# A helical minibinder on the surface of RuvA

The target was RuvA from Mycoplasmopsis maculosa, a protein that recognizes Holliday junctions in DNA. The binder, an 89-residue minibinder, covered a largely helical surface where exposed leucines lay among glutamates, lysines and small polar side chains. Structures and outcomes alike were computed, with each effect coming from a comparison of modelled interfaces rather than a measurement.

Target sequence: MKFYYYGTVYKSKNDKIVLDVYGTGYLLNVINANNFIDKEKQKIYVYELKTGEMYGFKKYYNYLIFKSLLNVKGLQHYRAINILKQTNAFDLCKSIVEENLEKFKLWGLPTSLALKVITNLEKTAIFIIDNYINKNNELNEAQNEAQNEAQKNYNIDFNQPPFNYEE

Starting binder sequence: MSDSEDAKSAYRSFMEVKGKKFKERREEYEEGKENGDNEAREKYLRLVKKIYRISRIMLRDLSGSLSEENVEELREFYEEMEDIIEELE

Predicted structure:
């Protein structure tokens, strides 16, 4: 099972990129091509459908919640990506934990599927929220150390996997 | 899976999970109310309001996909939540 590729991104359409990995070009469906840096090497999390269609995500938690949404029986990939085009992984996870059915209706999800999402993804949503908070605390600590030393720069990605994550 | 099967599955899961949690929080509220346990009261009321809100949405959106018996059971649960809110708020 593919997890990520590291390769050169070429923007194609607003919702598609081409990822060149050692001379192989993968056409990936994405939330928004503008989230990627054109013509630069980037780590892209990938999910391949049974049809062979591929989705690419720059941020790990977008990938994780997308994959988790597809585990909900009856929830198709077009519904999952449409939600992520309208909100971010953190706000989506908060809506799951808060059981805010009206938010899911605004994002185009029928009530029966929204209830199944809330029921089935509570643990995943809590995990993402907790790891987002922990990443933010690490950034604050790094910035405080950098101010004291006057030389350090930190680049913390709030959507990178934790060191010791489990699937 | 049909829309009707999705609705039935969502209904069963909601009633099982929330029904059990409701009974647990009611017991905690009843045990704590003689001692003025405001935390148990607030937790109970929060759950009741959540169930009320979700039940209303399910009645609005899923009634056409559920049996008459299930709709009536859901309505009774919804009305019970309403009564508790009126009593405690």
């Amino acid at each position: 099972m593919k997890f990520y590729y590291y390769g050169t991104v070429y923007k194609s359409k607003n919702d598609k990129i081409v990822l060149d990995v050692y001379g192989t070009g993968y056409l990936l469906n994405v939330i928004n091509a503008n989230n990627f840096i054109d013509k630069e090497k980037q780590k892209i999390y990938v999910y391949e459908l049974k049809t062979g269609e591929m989705y690419g995500f720059k941020k790990y938690y977008n990938y994780l919640i997308f994959k988790s949404l597809l585990n909900v029986k009856g929830l198709q990939h077009y519904r999952a990506i449409n939600i992520l085009k309208q909100t971010n992984a953190f706000d989506l996870c908060k809506s799951i934990v808060e059981e805010n059915l009206e938010k899911f209706k605004l994002w185009g999800l029928p009530t029966s599927l929204a209830l199944k999402v809330i029921t089935n993804l509570e643990k995943t949503a809590i995990f993402i929220i907790d790891n987002y908070i922990n990443k933010n605390n690490e950034l604050n600590e790094a910035q405080n150390e950098a101010q004291n030393e006057a030389q350090k720069n930190y680049n913390i990605d709030f959507n990178q996997p934790p060191f010791n994550y489990e699937e | 899976m049909s829309d009707s099967e999705d609705a039935k599955s969502a209904y069963r899961s909601f009633m099982e999970v929330k029904g059990k949690k409701f009974k647990e929080r009611r017991e905690e509220y009843e045990e704590g109310k003689e001692n003025g346990d405001n935390e148990a009261r607030e937790k109970y009321l929060r759950l009741v309001k959540k169930i009320y809100r979700i039940s209303r949405i399910m009645l609005r959106d899923l009634s056409g996909s559920l049996s008459e018996e299930n709709v009536e059971e859901l309505r009774e649960f919804y009305e019970e939540m309403e009564d508790i809110i009126e009593e405690l708020e």

Two binder helices faced this surface. From the first, Ala10 rested against the target's Ser112 and Leu115, while Asp6 and Lys18 paired with its Lys116 and Glu99. From the second, Ile54, Ile57, Met58 and Leu62 ran across the target's Leu101, Leu115 and Thr111, beside salt bridges from Arg60 to Glu102 and from Asp61 to Lys105. Each mutant was made from the running best and compared with it.

## The surface around Leu115

The first mutant combined D6Q, A7Q, A10L and L62T, and predicted binding was greatly reduced. Binder Asp6 had bridged to the target's Lys116, Ala7 had grazed Ser112, and Ala10 and Leu62 had packed around Ser112. The mutant could not be placed reliably on the target. Lost charge, crowding at position 10 and a smaller nonpolar surface at position 62 were all plausible causes.

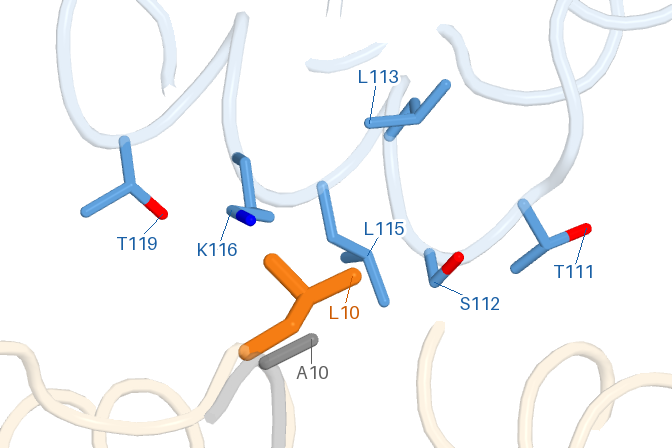
A10L, with the mutant laid onto the earlier pose near target Ser112, Leu115 and Lys116, showing the old side chain in gray, the new one in orange and target residues in blue. Throughout, dashed lines are the polar contacts of just the one model drawn; only those that persist from model to model count as bonds in the text.

I54V, in the second helix, was expected to enhance affinity and became the running best. Valine lay against the target's Glu99 and Leu101, as isoleucine had. The new contacts arose on the first helix, where binder Ala10 reached Lys116, Phe14 reached Leu115 and Val17 reached Thr119. Removing one carbon may have let that helix settle closer.

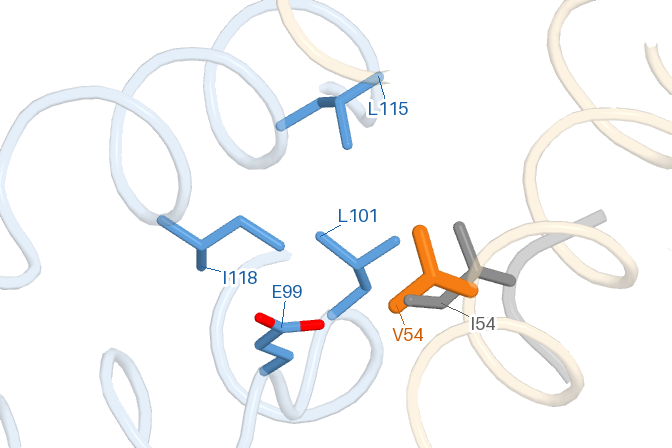
I54V beside target Glu99, Leu101, Leu115 and Ile118.

F14W brought a large predicted gain and was carried forward. Tryptophan kept the phenylalanine's contact with the target's Leu115 and added a hydrogen bond to Glu99, although binder Val17 and Val54 eased away from Thr119 and Leu101. An indole offers a broad nonpolar face and an NH donor, which probably suited a site with both a leucine and a carboxylate within reach.

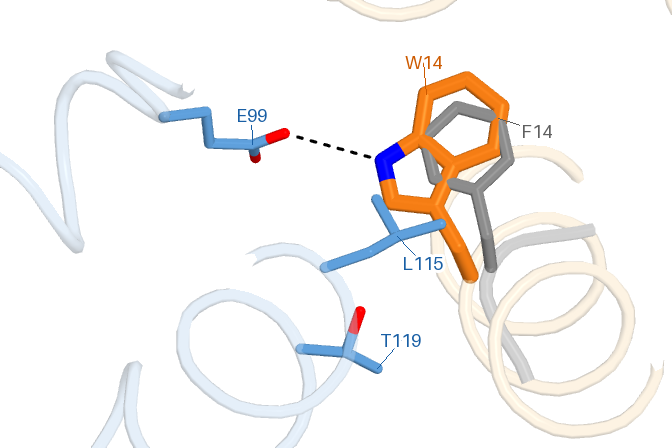
F14W with target Glu99, Leu115 and Thr119.

## The charged border of the first helix

With S9E and K21R together, computed binding went up, and both joined the running best. Binder Ser9 had only brushed the target's Lys116, whereas glutamate formed salt bridges with both Lys73 and Lys116. Arg21 preserved the bridge that lysine had made to the target's Glu122. Both side chains complemented the local charge, but their contributions could not be separated.

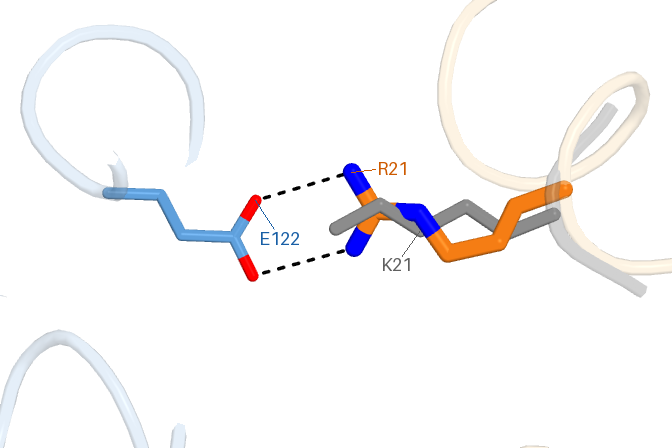
K21R opposite target Glu122.

M1Q left predicted binding essentially unchanged and was not kept. The binder's terminal methionine had made no lasting contact, while glutamine lay against the target's Lys73. Elsewhere, binder Asp61 lost its salt bridge to Lys105. The two changes may have offset each other, or both may have mattered little.

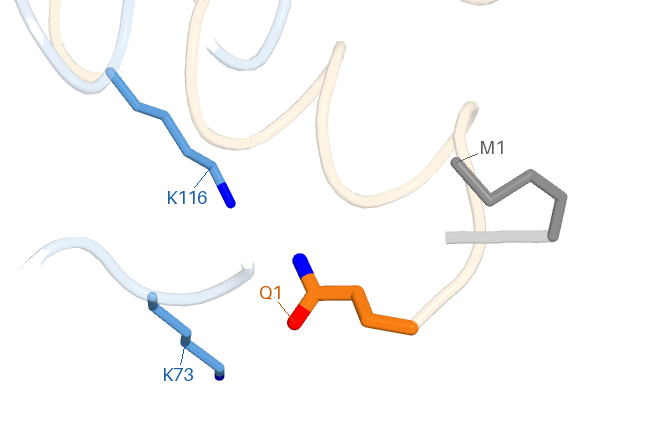
M1Q near target Lys73 and Lys116, with the old binder laid onto the new pose.

## Packing along the second helix

L62N was predicted to be severely damaging. Binder Leu62 had covered the target's Thr111 and Ser112, which asparagine hardly reached. New packing of binder Lys50 on Glu98 and Val54 on Leu101 did not compensate. Although threonine and serine are polar, their carbon atoms can support nonpolar packing, and leucine apparently used them better than an amide could.

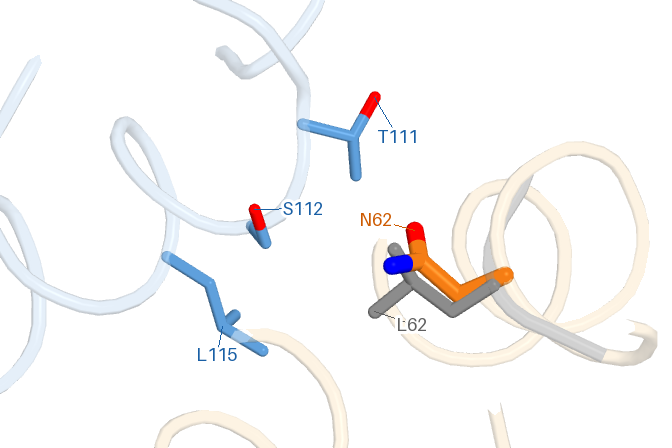
L62N beside target Thr111, Ser112 and Leu115.

Computed binding also fell sharply with M58Y. Binder Met58 had rested on the target's Leu115, and with tyrosine no dependable complex emerged. Methionine can bend to fit a narrow space, so a rigid ring with a hydroxyl at its tip may have been too awkward a replacement.

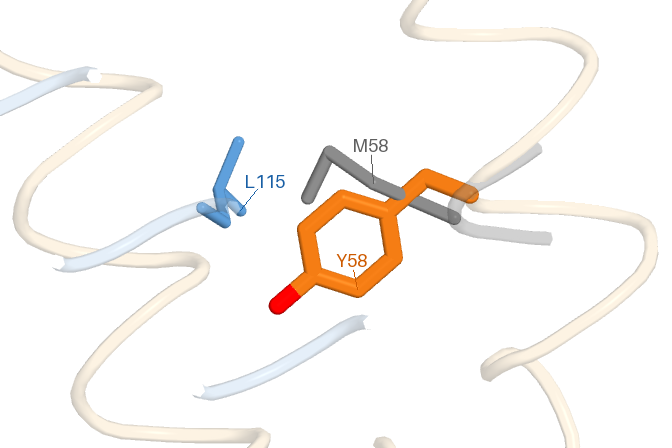
M58Y at target Leu115.

## Carboxylates facing Lys116 and Glu99

E9D was predicted to be tolerated, with no real gain, and the running best retained Glu9. The shorter aspartate gave up the bridges to the target's Lys73 and Lys116 and only skimmed the latter. Binder Asp61 again lost its bridge to Lys105. These exposed ion pairs therefore seemed individually modest in value, a caution against crediting the earlier double mutant's gain to Glu9.

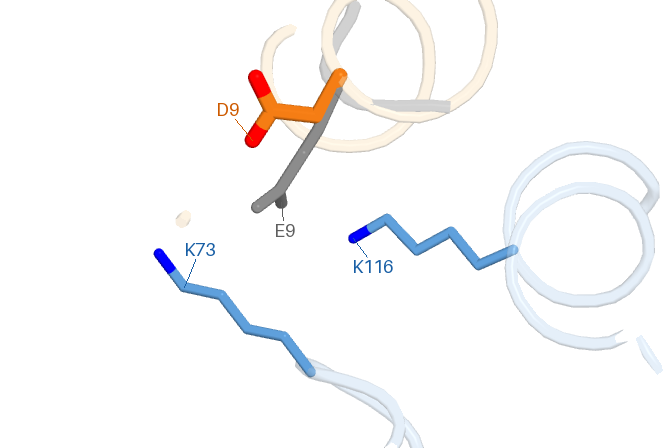
E9D near target Lys73 and Lys116.

V54E caused a large predicted loss. By then, binder Val54 made only light contact with the target's Glu99, Leu101 and Leu115, yet glutamate left the binding mode unresolved. A carboxylate here would probably have been shielded from water by leucines and repelled by Glu99. Even a lightly touching position could thus be selective about its occupant.

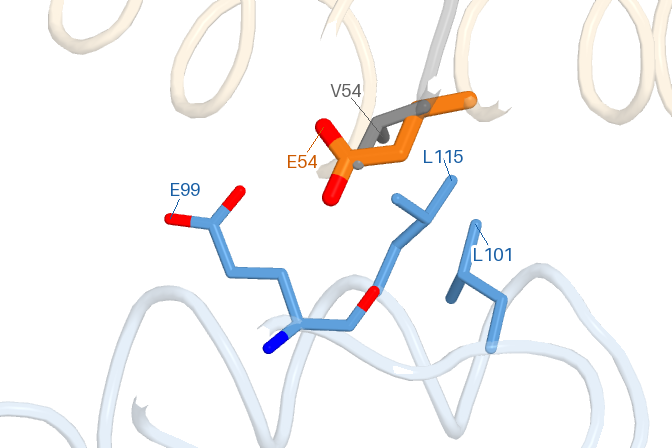
V54E among target Glu99, Leu101 and Leu115.

## Across the face of both helices

The combination of D6G, W14K, K50Y and D61L was expected to reduce affinity greatly. Binder Asp6 and Asp61 had paired with the target's Lys116 and Lys105, and Asp61 had also hydrogen-bonded to Thr111. Trp14 had engaged Leu115 and Glu99, while Lys50 had donated a hydrogen bond to the backbone of Val97. No credible placement remained, and with so many interactions at stake, no single mutation could be blamed.

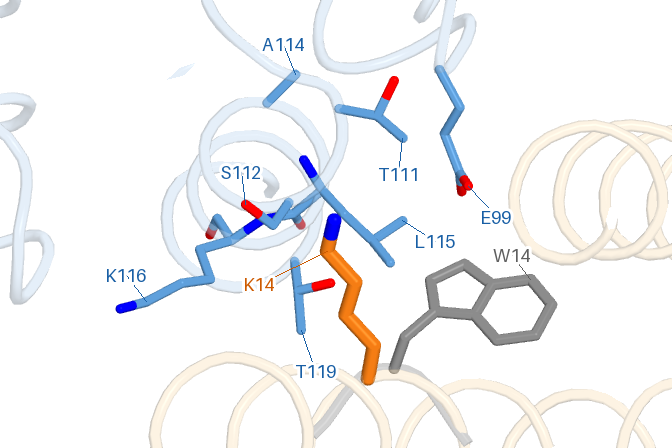
W14K near target Glu99, Leu115 and Thr119, with the mutant laid onto the earlier pose.

For the mutant carrying D3P, S4A, S13Q and W14R, predicted binding dropped steeply. The binder adopted a different pose, in which Pro3 and Ala4 made no persistent contact and Gln13 grazed the target's Ser112 and Lys116. Arg14 only brushed Lys116, where tryptophan had engaged Leu115 and Glu99. Loss of the aromatic ring was a likely contributor, though proline could also have altered the start of the helix.

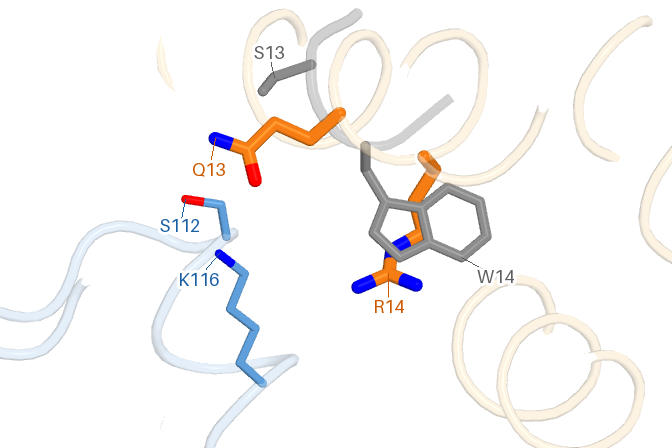
W14R and S13Q near target Ser112 and Lys116, with the old binder laid onto the new pose.

E9Q, A10M, K50R and L62Y together gave a large predicted loss. Binder Glu9 had paired with the target's Lys73 and Lys116, Lys50 had bonded to the Val97 backbone, and Ala10 and Leu62 had flanked Ser112. The new contacts could not be determined with confidence. Enlarging both neighbors of Ser112 may have forced the surfaces apart, but the mutations were not tested separately.

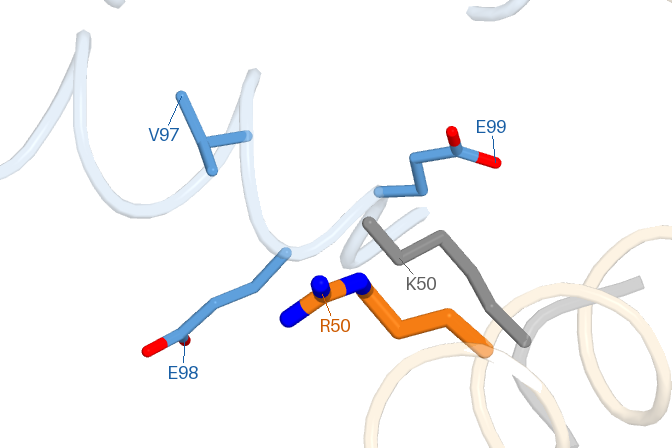
K50R beside target Val97, Glu98 and Glu99.

## The rim from Leu113 to Asn120 and its neighbors

A mutant with D6E, S13Q, E24R and R25F was predicted to be advantageous, and all four mutations entered the running best. Binder Glu6 kept the salt bridge to the target's Lys116 and also packed against Leu113 and Lys116. Gln13 formed a hydrogen bond with Asn120, where serine had merely grazed Thr119. Positions 24 and 25 had no stable target contact before or after. Binder Val17 returned to Thr119, while Trp14 lost its hydrogen bond to Glu99 and Lys50 its packing there. Longer reach at positions 6 and 13 was a plausible explanation, although neither was isolated.

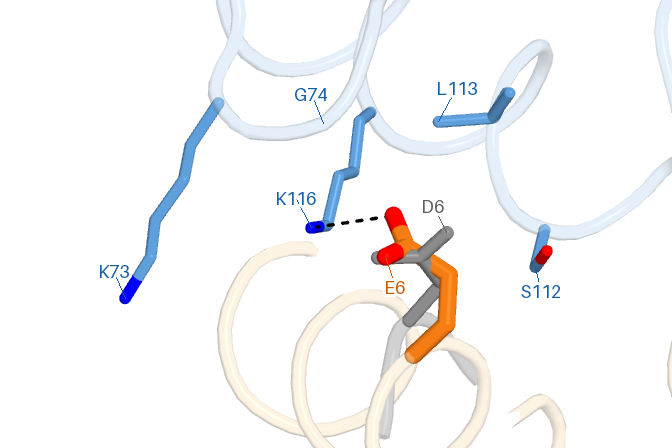
D6E with target Lys73, Ser112, Leu113 and Lys116.

Pairing E9D with D61S sent computed binding far down. The pose changed, with binder Asp9 disengaged from the target's lysines and Ser61 just grazing Leu101. Asp61 had previously bridged to Lys105 and both packed against and hydrogen-bonded to Thr111. Because E9D alone had been tolerated in an earlier background, D61S was the likelier cause. The Lys105 bridge had twice disappeared without a predicted penalty, suggesting that the Thr111 contacts mattered more.

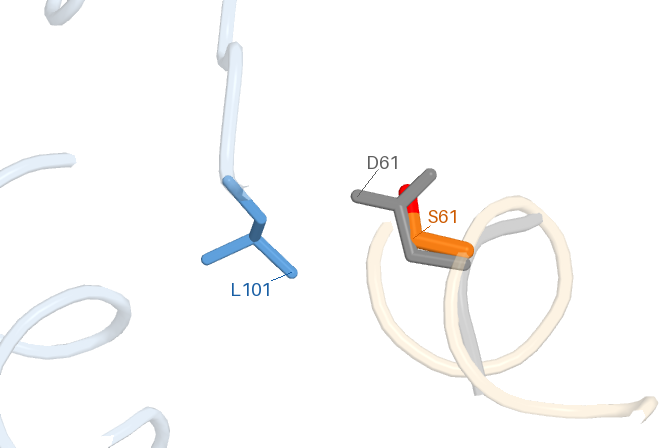
D61S near target Leu101, with the old binder laid onto the new pose.

Y11K made no appreciable difference to predicted binding and was not retained. Binder Tyr11 had lightly touched the target's Leu115, and lysine made no steady contact. Binder Trp14 regained its hydrogen bond to Glu99, and Lys50 and Val54 packed there, while Glu9 lost its bridge to Lys73. Position 11 appeared to be peripheral.

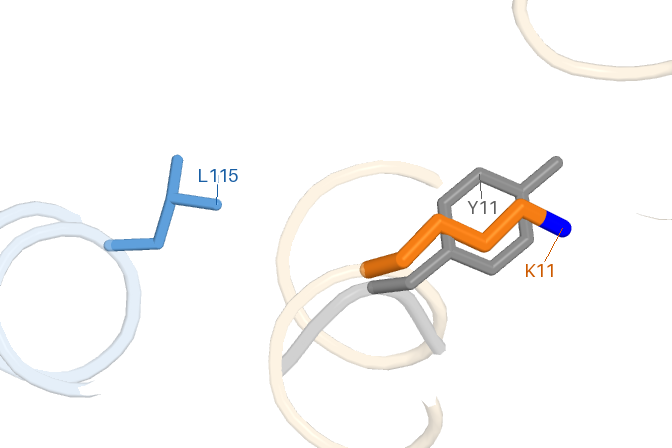
Y11K near target Leu115.

## The assembled interface

The best design overall carried D6E, S9E, S13Q, F14W, K21R, E24R, R25F and I54V. Its interface was modelled with confidence, and its predicted binding was greatly improved over the start.

Final binder sequence: MSDSEEAKEAYRQWMEVKGKRFKRFREEYEEGKENGDNEAREKYLRLVKKIYRVSRIMLRDLSGSLSEENVEELREFYEEMEDIIEELE

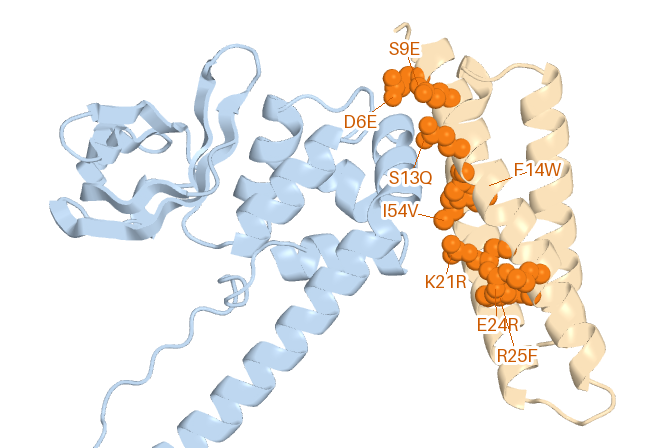
The final complex, with the target in pale blue, the binder in pale orange and side chains that differ from the start as orange spheres.

The predictions favored a closely fitted nonpolar center, with binder Trp14 and flexible Met58 on the target's Leu115, Leu62 over Thr111 and Ser112, and a small hydrophobic residue at position 54. Tryptophan's hydrogen bond to Glu99 came and went, so its packing was probably the steadier asset. Alanine at position 10 and aspartate at position 61 appeared worth preserving, though they were changed only in combinations. Ile57 on Leu101 and the Lys18–Glu99 and Arg60–Glu102 bridges were present in both starting and final designs but went untested.

Around that center, the predictions favored long polar side chains: binder Glu6 and Glu9 toward the target's Lys116, Gln13 toward Asn120 and Arg21 toward Glu122, each gained as part of a group. They weighed most clearly against a carboxylate at position 54, tyrosine at 58 and asparagine at 62, and less directly against bulk at 10 or a basic residue in place of Trp14.